# Side-chain replacements in a minibinder against a DUF3303 protein

The target is a bacterial DUF3303 domain-containing protein.

Target sequence: MKVLFVEGKNPEPLHQLARQHPYPYRLLHRPEQGLYLLEIWAYGPELETAAMALEGFRSWSFELLEEGLRRP

Starting binder: QEFRQLKFILKGMNASPEIIDYAMKTLEKAEGMSPEDRRWEAFDFFKEMRESKRKSSEFNRIMRRIVFFLLSQ

The two are predicted to dock like this:
């Protein structure tokens, strides 16, 4: 299972990025810092490239270690 | 009860005390949070762990378990 995080101050590019892909996502808001966080439950080269193309945003991706909890 | 079970698993992992302690504190803090706040806490934890100088397999396992757990709330 893979997750992409995209953080920035403008929610509209995050909304557009999420709608361009058929993956489950959440858009979160932290008002104290004026930040939005897009959390997408998948990633790949195309999605990662689109996220990195967003000016003024930071992105991170990682693979979830569900296997450590599900495999003996 | 789920937080208690994960804390127990962490104590049994072969990782540095500093990493386990930080993970434990993160879980204790998140236990009193709403689901949305837990997702932000997972993201903060992920960023902190990713930007640290640690790169061990134990470090990655703990980070992924905590993040997955908090995102699944």
């Amino acid at each position: 299972m893979k997750v992409l995080f995209v953080e920035g101050k403008n929610p509209e590019p995050l909304h557009q990025l999420a709608r361009q892909h058929p993956y489950p996502y959440r858009l979160l808001h932290r008002p104290e810092q004026g930040l939005y966080l897009l959390e997408i439950w998948a990633y790949g080269p195309e999605l990662e490239t689109a996220a990195m193309a967003l000016e003024g945003f930071r992105s991170w991706s990682f693979e979830l270690l569900e296997e450590g909890l599900r495999r003996p | 009860q789920e937080f208690r079970q994960l804390k127990f698993i962490l104590k049994g992992m072969n990782a540095s005390p500093e990493i386990i302690d930080y993970a434990m504190k993160t879980l204790e803090k998140a236990e009193g949070m709403s689901p949305e706040d837990r997702r932000w806490e997972a993201f903060d934890f992920f960023k902190e762990m990713r930007e640290s100088k640690r790169k061990s397999s134990e470090f990655n396992r703990i980070m992924r378990r905590i993040v997955f757990f908090l995102l699944s709330q």

All structures and effects on binding described here are computed predictions, not measurements.

## Mutant 1: E to M at position 36, R to Y at 39, R to K at 65

This mutant is a poorer predicted binder than the starting design, which remains the reference. In the reference, binder E36 rests against target L28, and binder R39 forms a salt bridge with target E39. Tyrosine cannot supply that charge pairing, but the mutant has no reliable modelled placement, so the cause is uncertain.

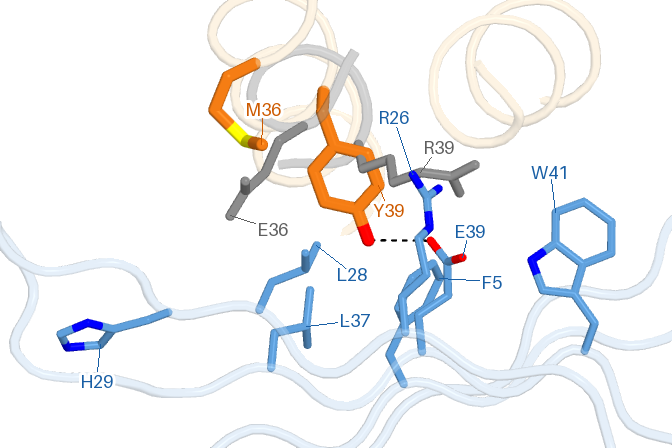
Replacements R to Y at 39 and E to M at 36 near target R26, L28 and E39, with old side chains gray, new ones orange and target residues blue. The close-ups each come from a single predicted structure, whose polar contacts are dashed; some don't hold up in repeat predictions, and the text doesn't count them.

## Mutant 2: E to D at position 36, R to D at 65

Predicted binding is essentially unchanged, and the reference stays. Binder D36, though shorter, still reaches target L28. Binder R65 only grazes target G68 and L69, while D65 settles against L69. Tolerance of this charge reversal suggests that position 65 does little electrostatic work.

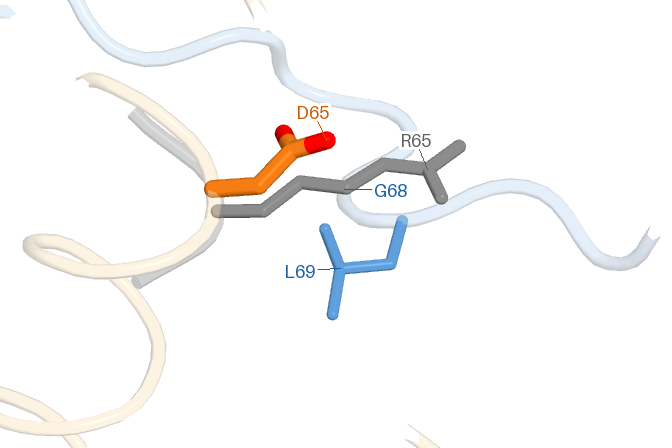
R to D at position 65, with target G68 and L69.

## Mutant 3: F to K at position 43, R to Y at 65, F to M at 68

These replacements are expected to hurt binding and are discarded. Binder F43 normally lies against target F5, E7, L37 and W60. Putting a charged lysine in this mostly hydrophobic patch is plausibly costly. However, binder F68, which meets target W41 and L64, changes too, and the model cannot place the mutant with confidence.

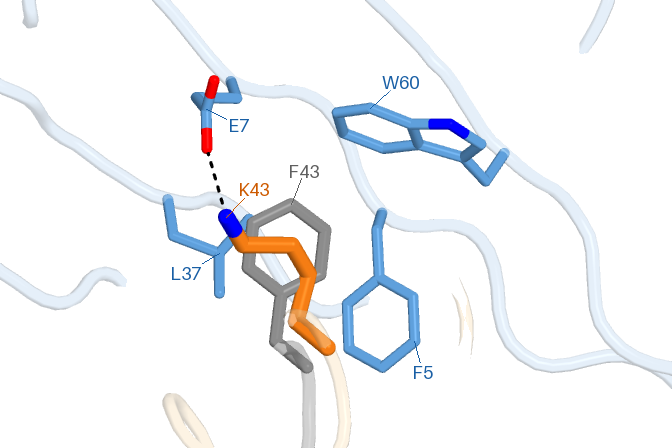
F to K at position 43, with target F5, E7, L37 and W60.

## Mutant 4: R to L at position 39, D to E at 44, R to L at 50

The mutant underperforms badly in silico and is dropped. Leucine cannot reproduce the salt bridge from binder R39 to target E39. Glutamate keeps the charge of binder D44, but its extra length may disturb the pairing with target R30. Binder R50 merely brushes target S61. No dependable complex emerges to test these ideas.

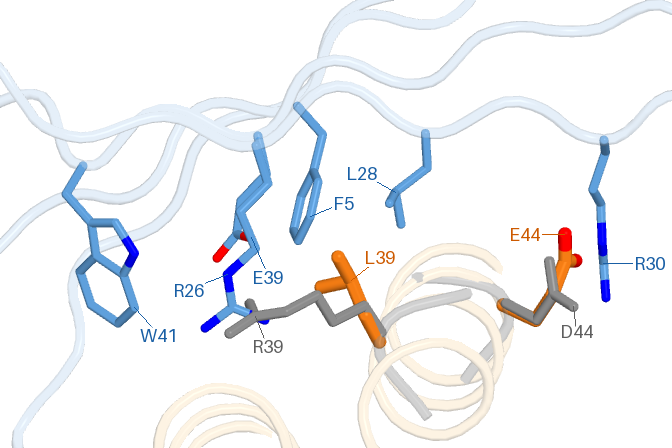
R to L at 39 and D to E at 44, near target R26, L28, R30 and E39.

## Mutant 5: M to E at position 63, F to T at 68

This pair is predicted to improve binding, and the mutant becomes the reference. Binder E63 contacts target F62, whereas methionine had no consistent partner. Binder T68 gives up the phenylalanine's contact with target W41, but nestles among target L64, L65, G68 and L69 and hydrogen-bonds to the L65 backbone. Binder R64 also gains a hydrogen bond to the target L64 backbone. A small polar side chain may let the binder's fourth helix sit better against this loop, although the replacements' contributions cannot be separated.

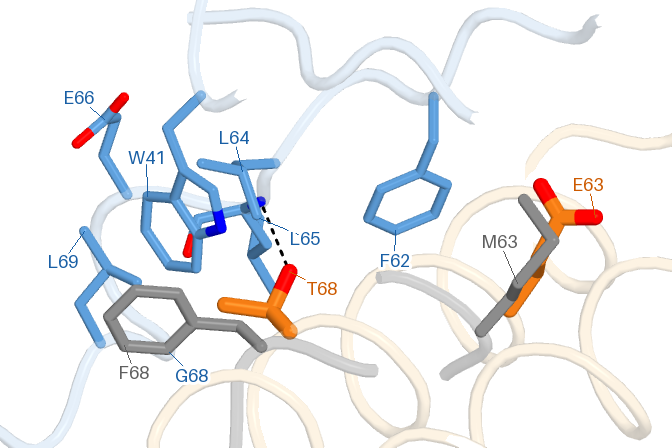
F to T at 68 and M to E at 63, with target W41, F62, L64, L65 and L69.

## Mutant 6: Q to N at position 5, R to D at 64

A weaker binder is expected, so the reference stands. Binder position 5 has no lasting target contact in either form. Binder R64 lies along target F62 and L65 and hydrogen-bonds to the backbone of target E63 and L64, while D64 keeps only the L65 contact. Aspartate is short and cannot donate to backbone carbonyls, which probably explains the decline. Binder E36 and R39 also lose touch with target L28.

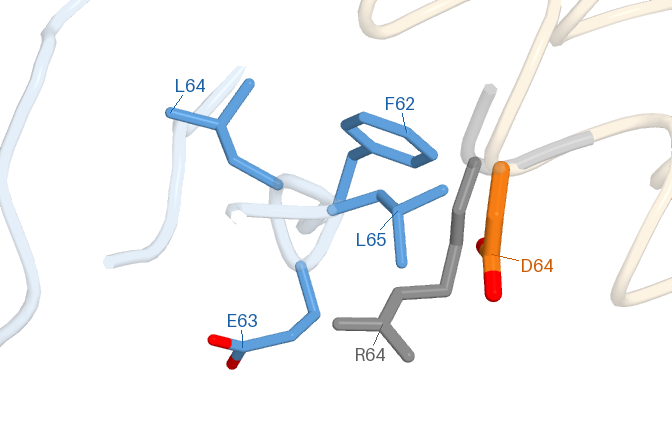
R to D at position 64, with target F62, E63, L64 and L65.

## Mutant 7: D to I at position 44, K to M at 47

Together these are predicted to impair binding severely, and neither is kept. The salt bridges from binder D44 to target R30 and from binder K47 to target E7 both disappear. Binder M47 still lies against target W60, but I44 hardly reaches R30. Nonpolar contact appears to be a poor substitute for charge pairing here.

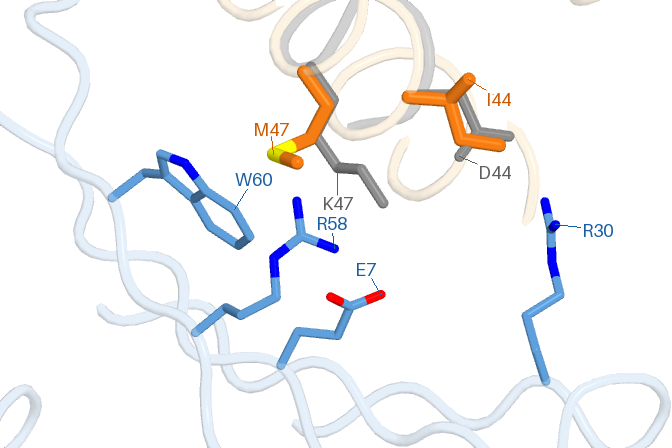
K to M at 47 and D to I at 44, with target E7, R30, R58 and W60.

## Mutant 8: D to Y at position 44, F to P at 69

The result is a far poorer predicted binder, which is set aside. Tyrosine removes the charge that pairs with target R30. Binder F69 has no regular target contact, but a proline there could distort the fourth helix. Without a trustworthy model of the complex, either explanation is possible.

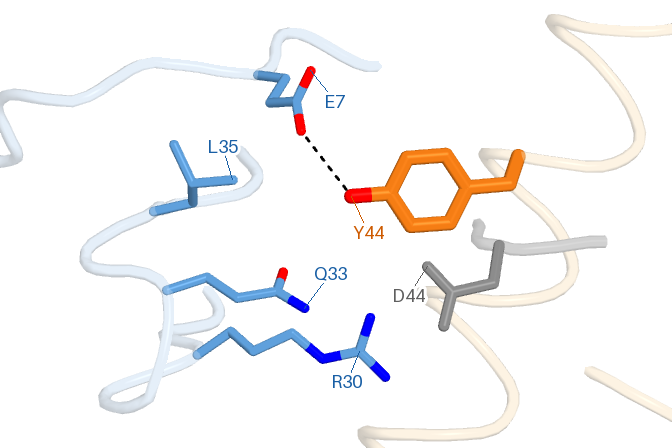
D to Y at position 44, with target E7, R30, Q33 and L35.

## Mutant 9: F to K at position 46, E to I at 63

This mutant underperforms the reference in silico and is not adopted. Binder F46 sits among the aromatic rings of target F5, W60 and F62. K46 instead forms a salt bridge with target E63 and a hydrogen bond to the target F62 backbone. The binder shifts: its F43 and K47 leave target W60, and I63 lacks the glutamate's contact with target F62. The new polar bonds apparently do not repay the lost aromatic contacts.

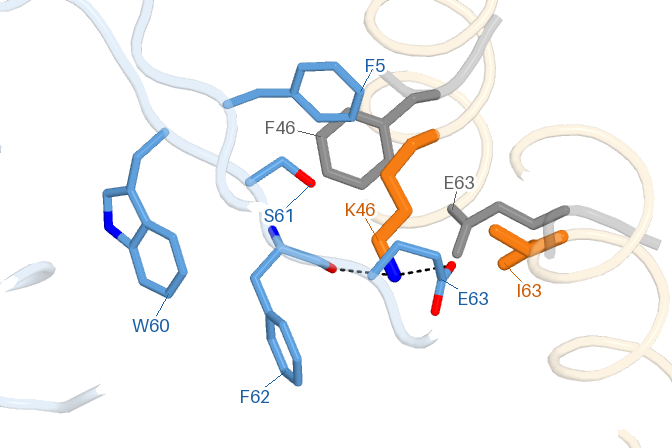
F to K at 46 and E to I at 63, with target F5, W60, F62 and E63.

## Mutant 10: R to M at position 65, T to Y at 68, L to N at 71

A much weaker binder is expected, and the reference is retained. The binder docks differently, with M65 and Y68 making no persistent contact. Binder L71 had rested against target F5 and W41, whereas N71 hydrogen-bonds to the backbone of target R19. Losing both the threonine's hydrogen bond and a hydrophobic anchor may dislodge the fourth helix.

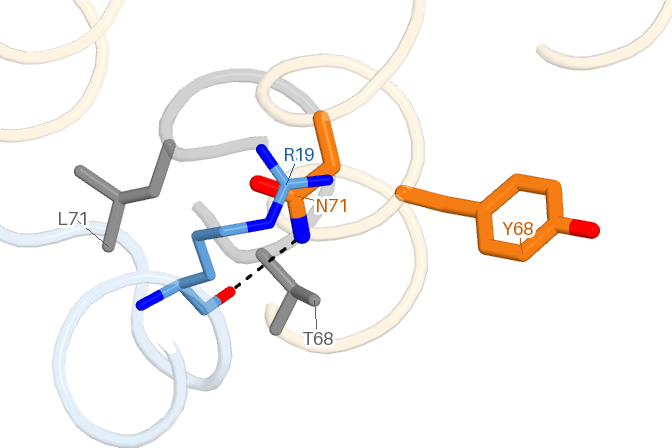
L to N at 71 and T to Y at 68, with target R19 and the old binder superimposed on the new pose.

## Mutant 11: E to G at position 2, Q to L at 5, F to M at 43

These replacements are expected to hurt greatly and are not carried forward. Binder positions 2 and 5 lie away from the interface, which casts suspicion on position 43: flexible methionine may fit target F5, L37 and W60 less well than a flat ring. The mutant's placement is unreliable, however, and effects on the first helix cannot be excluded.

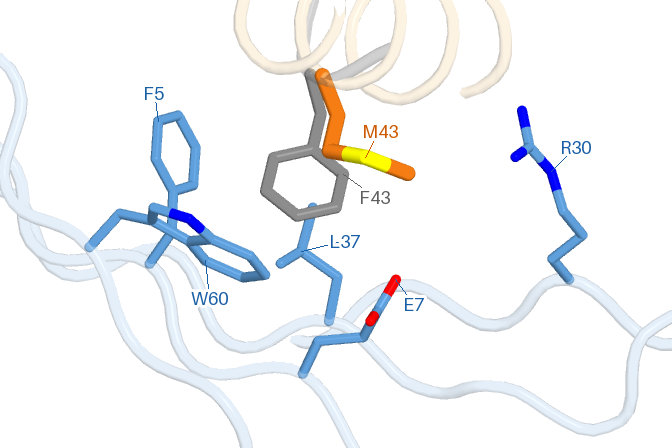
F to M at position 43, with target F5, E7, L37 and W60 and the mutant superimposed on the earlier design's pose.

## Mutant 12: R to H at position 39, F to D at 59, I to L at 62

The mutant outperforms the reference in silico and takes its place. Binder R39 paired with target E39, but also held a positive charge near target R26. Largely neutral H39 hydrogen-bonds to E39 and still lies against R26 and L28, plausibly relieving repulsion. Binder R50 gains contact with target W60. Binder positions 59 and 62 stay off the interface, though they could contribute indirectly.

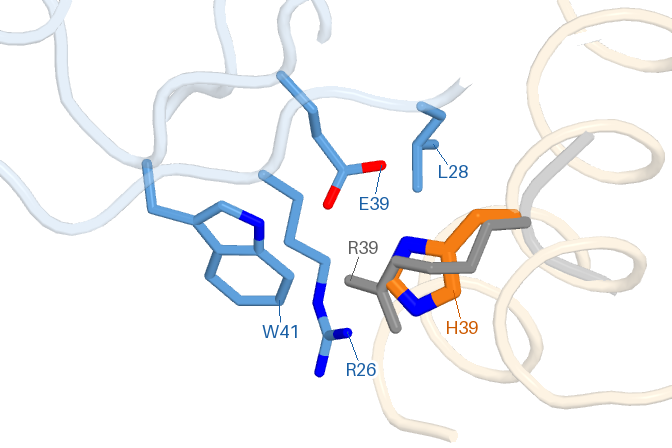
R to H at position 39, with target R26, L28, E39 and W41.

## Mutant 13: P to S at position 35, E to D at 36

This is a better predicted binder and becomes the new reference. Binder S35 hydrogen-bonds to target R26, where proline had no stable contact. Binder D36 adds a salt bridge to the same arginine while staying against target L28. D36 brought no evident gain in mutant 2, so its value may depend on having S35 or H39 nearby.

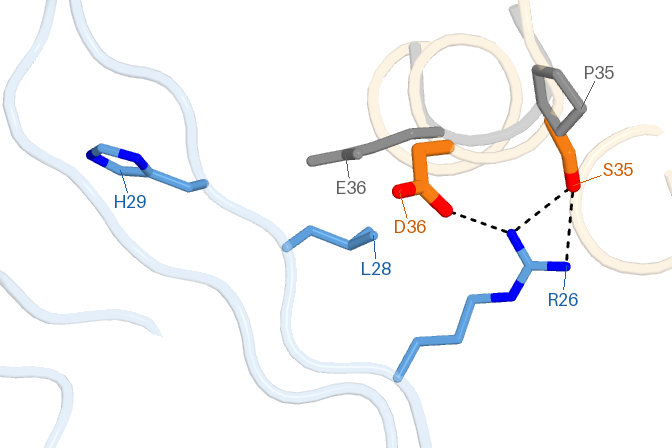
E to D at 36 and P to S at 35, with target R26, L28 and H29.

## Mutant 14: H to K at position 39, F to L at 43

Predicted binding falls sharply, so the reference holds. Binder K39 restores a salt bridge to target E39 but returns positive charge beside target R26, and binder S35 loses its hydrogen bond there. The smaller L43 no longer reaches target E7. Binder F46 also loses target F5, and binder L71 loses target W41, suggesting that the disturbance spreads across the interface.

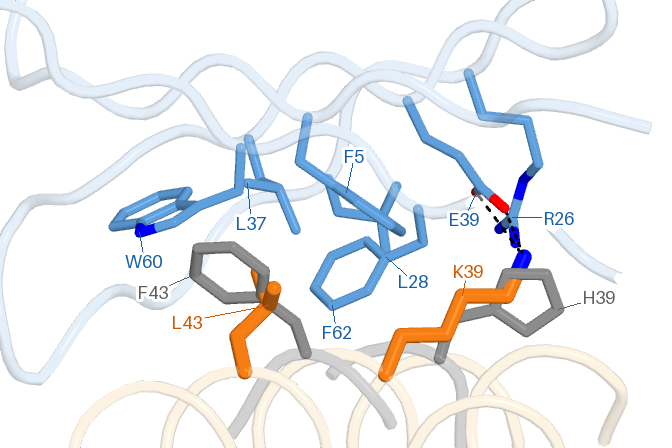
F to L at 43 and H to K at 39, with target F5, R26, L37, E39 and W60.

## Mutant 15: F to W at position 43, Q to P at 73

The pair is predicted to impair binding substantially and is rejected. Yet binder W43 keeps the phenylalanine's partners and adds a hydrogen bond to target E7, while binder E41 gains a salt bridge to target R30. P73 forfeits only a glancing contact with target R26. The contacts do not explain this outcome.

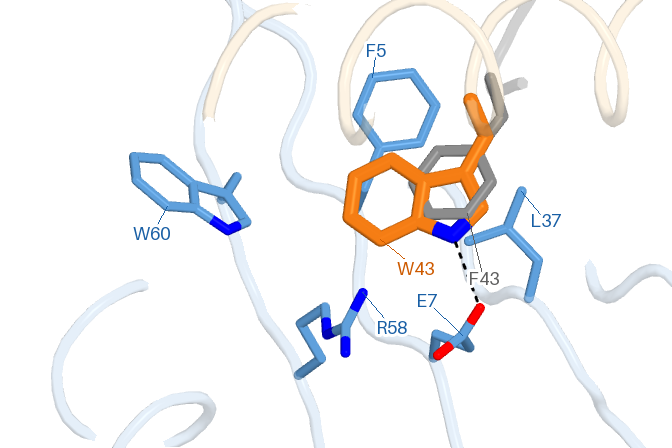
F to W at position 43, with target F5, E7, L37 and W60.

## Mutant 16: K to G at position 53, R to E at 65

The mutant performs about as well as the reference in silico and does not replace it. Binder position 53 lies in a loop clear of the target. Binder E65 touches target L65 just as arginine does, again suggesting that charge matters little at this position.

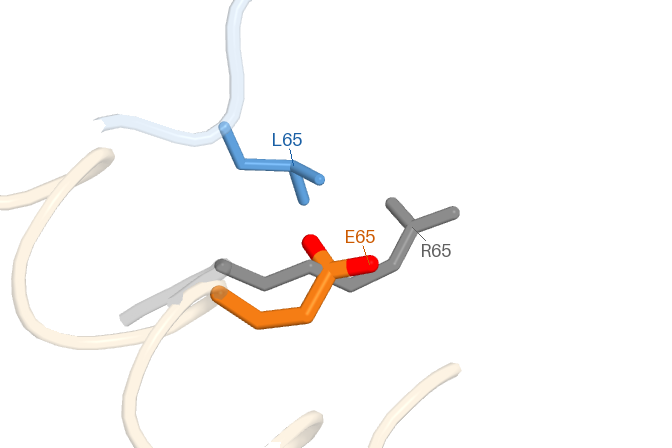
R to E at position 65, with target L65.

## Mutant 17: V to M at position 67, T to I at 68

This mutant is expected to be a weaker binder, leaving the reference unchanged. Binder M67 extends the valine's contact with target F62 to include F5. However, binder I68 touches only target L64 and has no hydroxyl to bond with the target L65 backbone. Binder R64 loses its hydrogen bond to target L64 as well. These backbone bonds may matter more than added hydrophobic bulk.

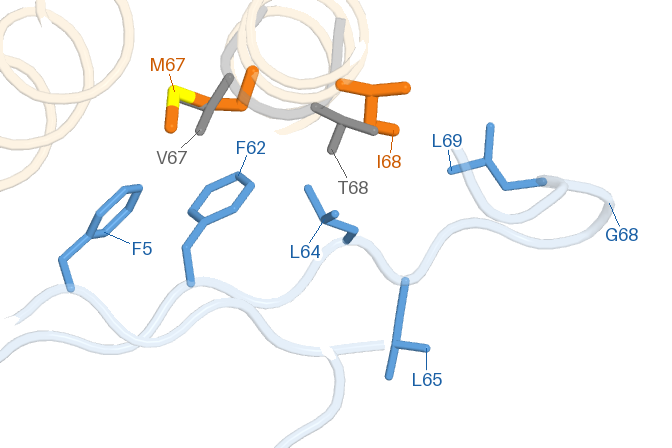
T to I at 68 and V to M at 67, with target F5, F62, L64 and L65.

## Mutant 18: F to H at position 43, R to K at 64

The replacements are expected to hurt and are not retained. Binder H43 stays against target F5, L37 and W60 and hydrogen-bonds to E7, but is more polar than phenylalanine. Binder K64 only skims target F62, E63 and L65, without the arginine's backbone hydrogen bonds. As aspartate also loses those bonds, position 64 seems to need the guanidinium group, beyond simply a positive charge.

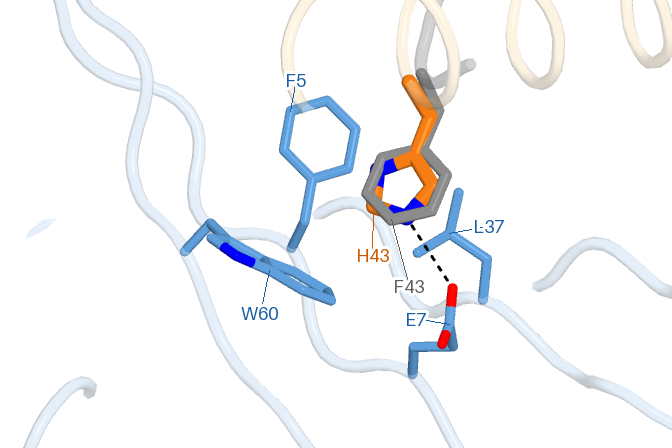
F to H at position 43, with target F5, E7, L37 and W60.

## What the target asks of a binder

The best design is mutant 13, which also carries the replacements from mutants 5 and 12. It is a far better predicted binder than the starting design, with a confidently modelled interface.

Final binder: QEFRQLKFILKGMNASPEIIDYAMKTLEKAEGMSSDDRHWEAFDFFKEMRESKRKSSEDNRLERRIVTFLLSQ

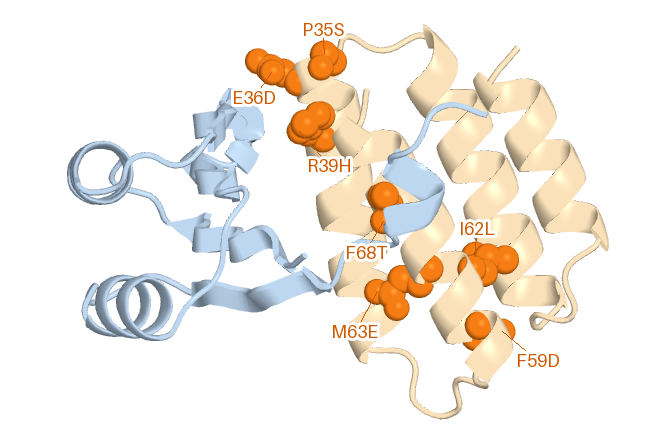
The final complex, with the target pale blue, the binder pale orange and side chains that differ from the start as orange spheres.

The predictions favor a hydrophobic center. Binder F43 and F46 cover the target's strand surface around F5, L37, W60 and F62, with binder V67 against target F62 and binder L71 against target F5 and W41. Binder W40, never varied, spans target L28 to R30, Y36 and L37. Every mutant that replaces F43 fares worse, although each also carries other changes.

Around this center, the predictions favor well-matched polar groups: binder S35 and D36 for target R26, H39 for target E39, D44 for target R30, and K47 for target E7. Along the target's backbone from E63 to L65, they favor hydrogen bonds from binder R64 and the small T68. Binder position 65 tolerates either charge.

The models argue against positive charge beside target R26, lysine in the aromatic center, nonpolar substitutes for the salt bridges at binder positions 44 and 47, and bulky residues at binder position 68. Because the replacements were made in combination, these preferences remain inferences.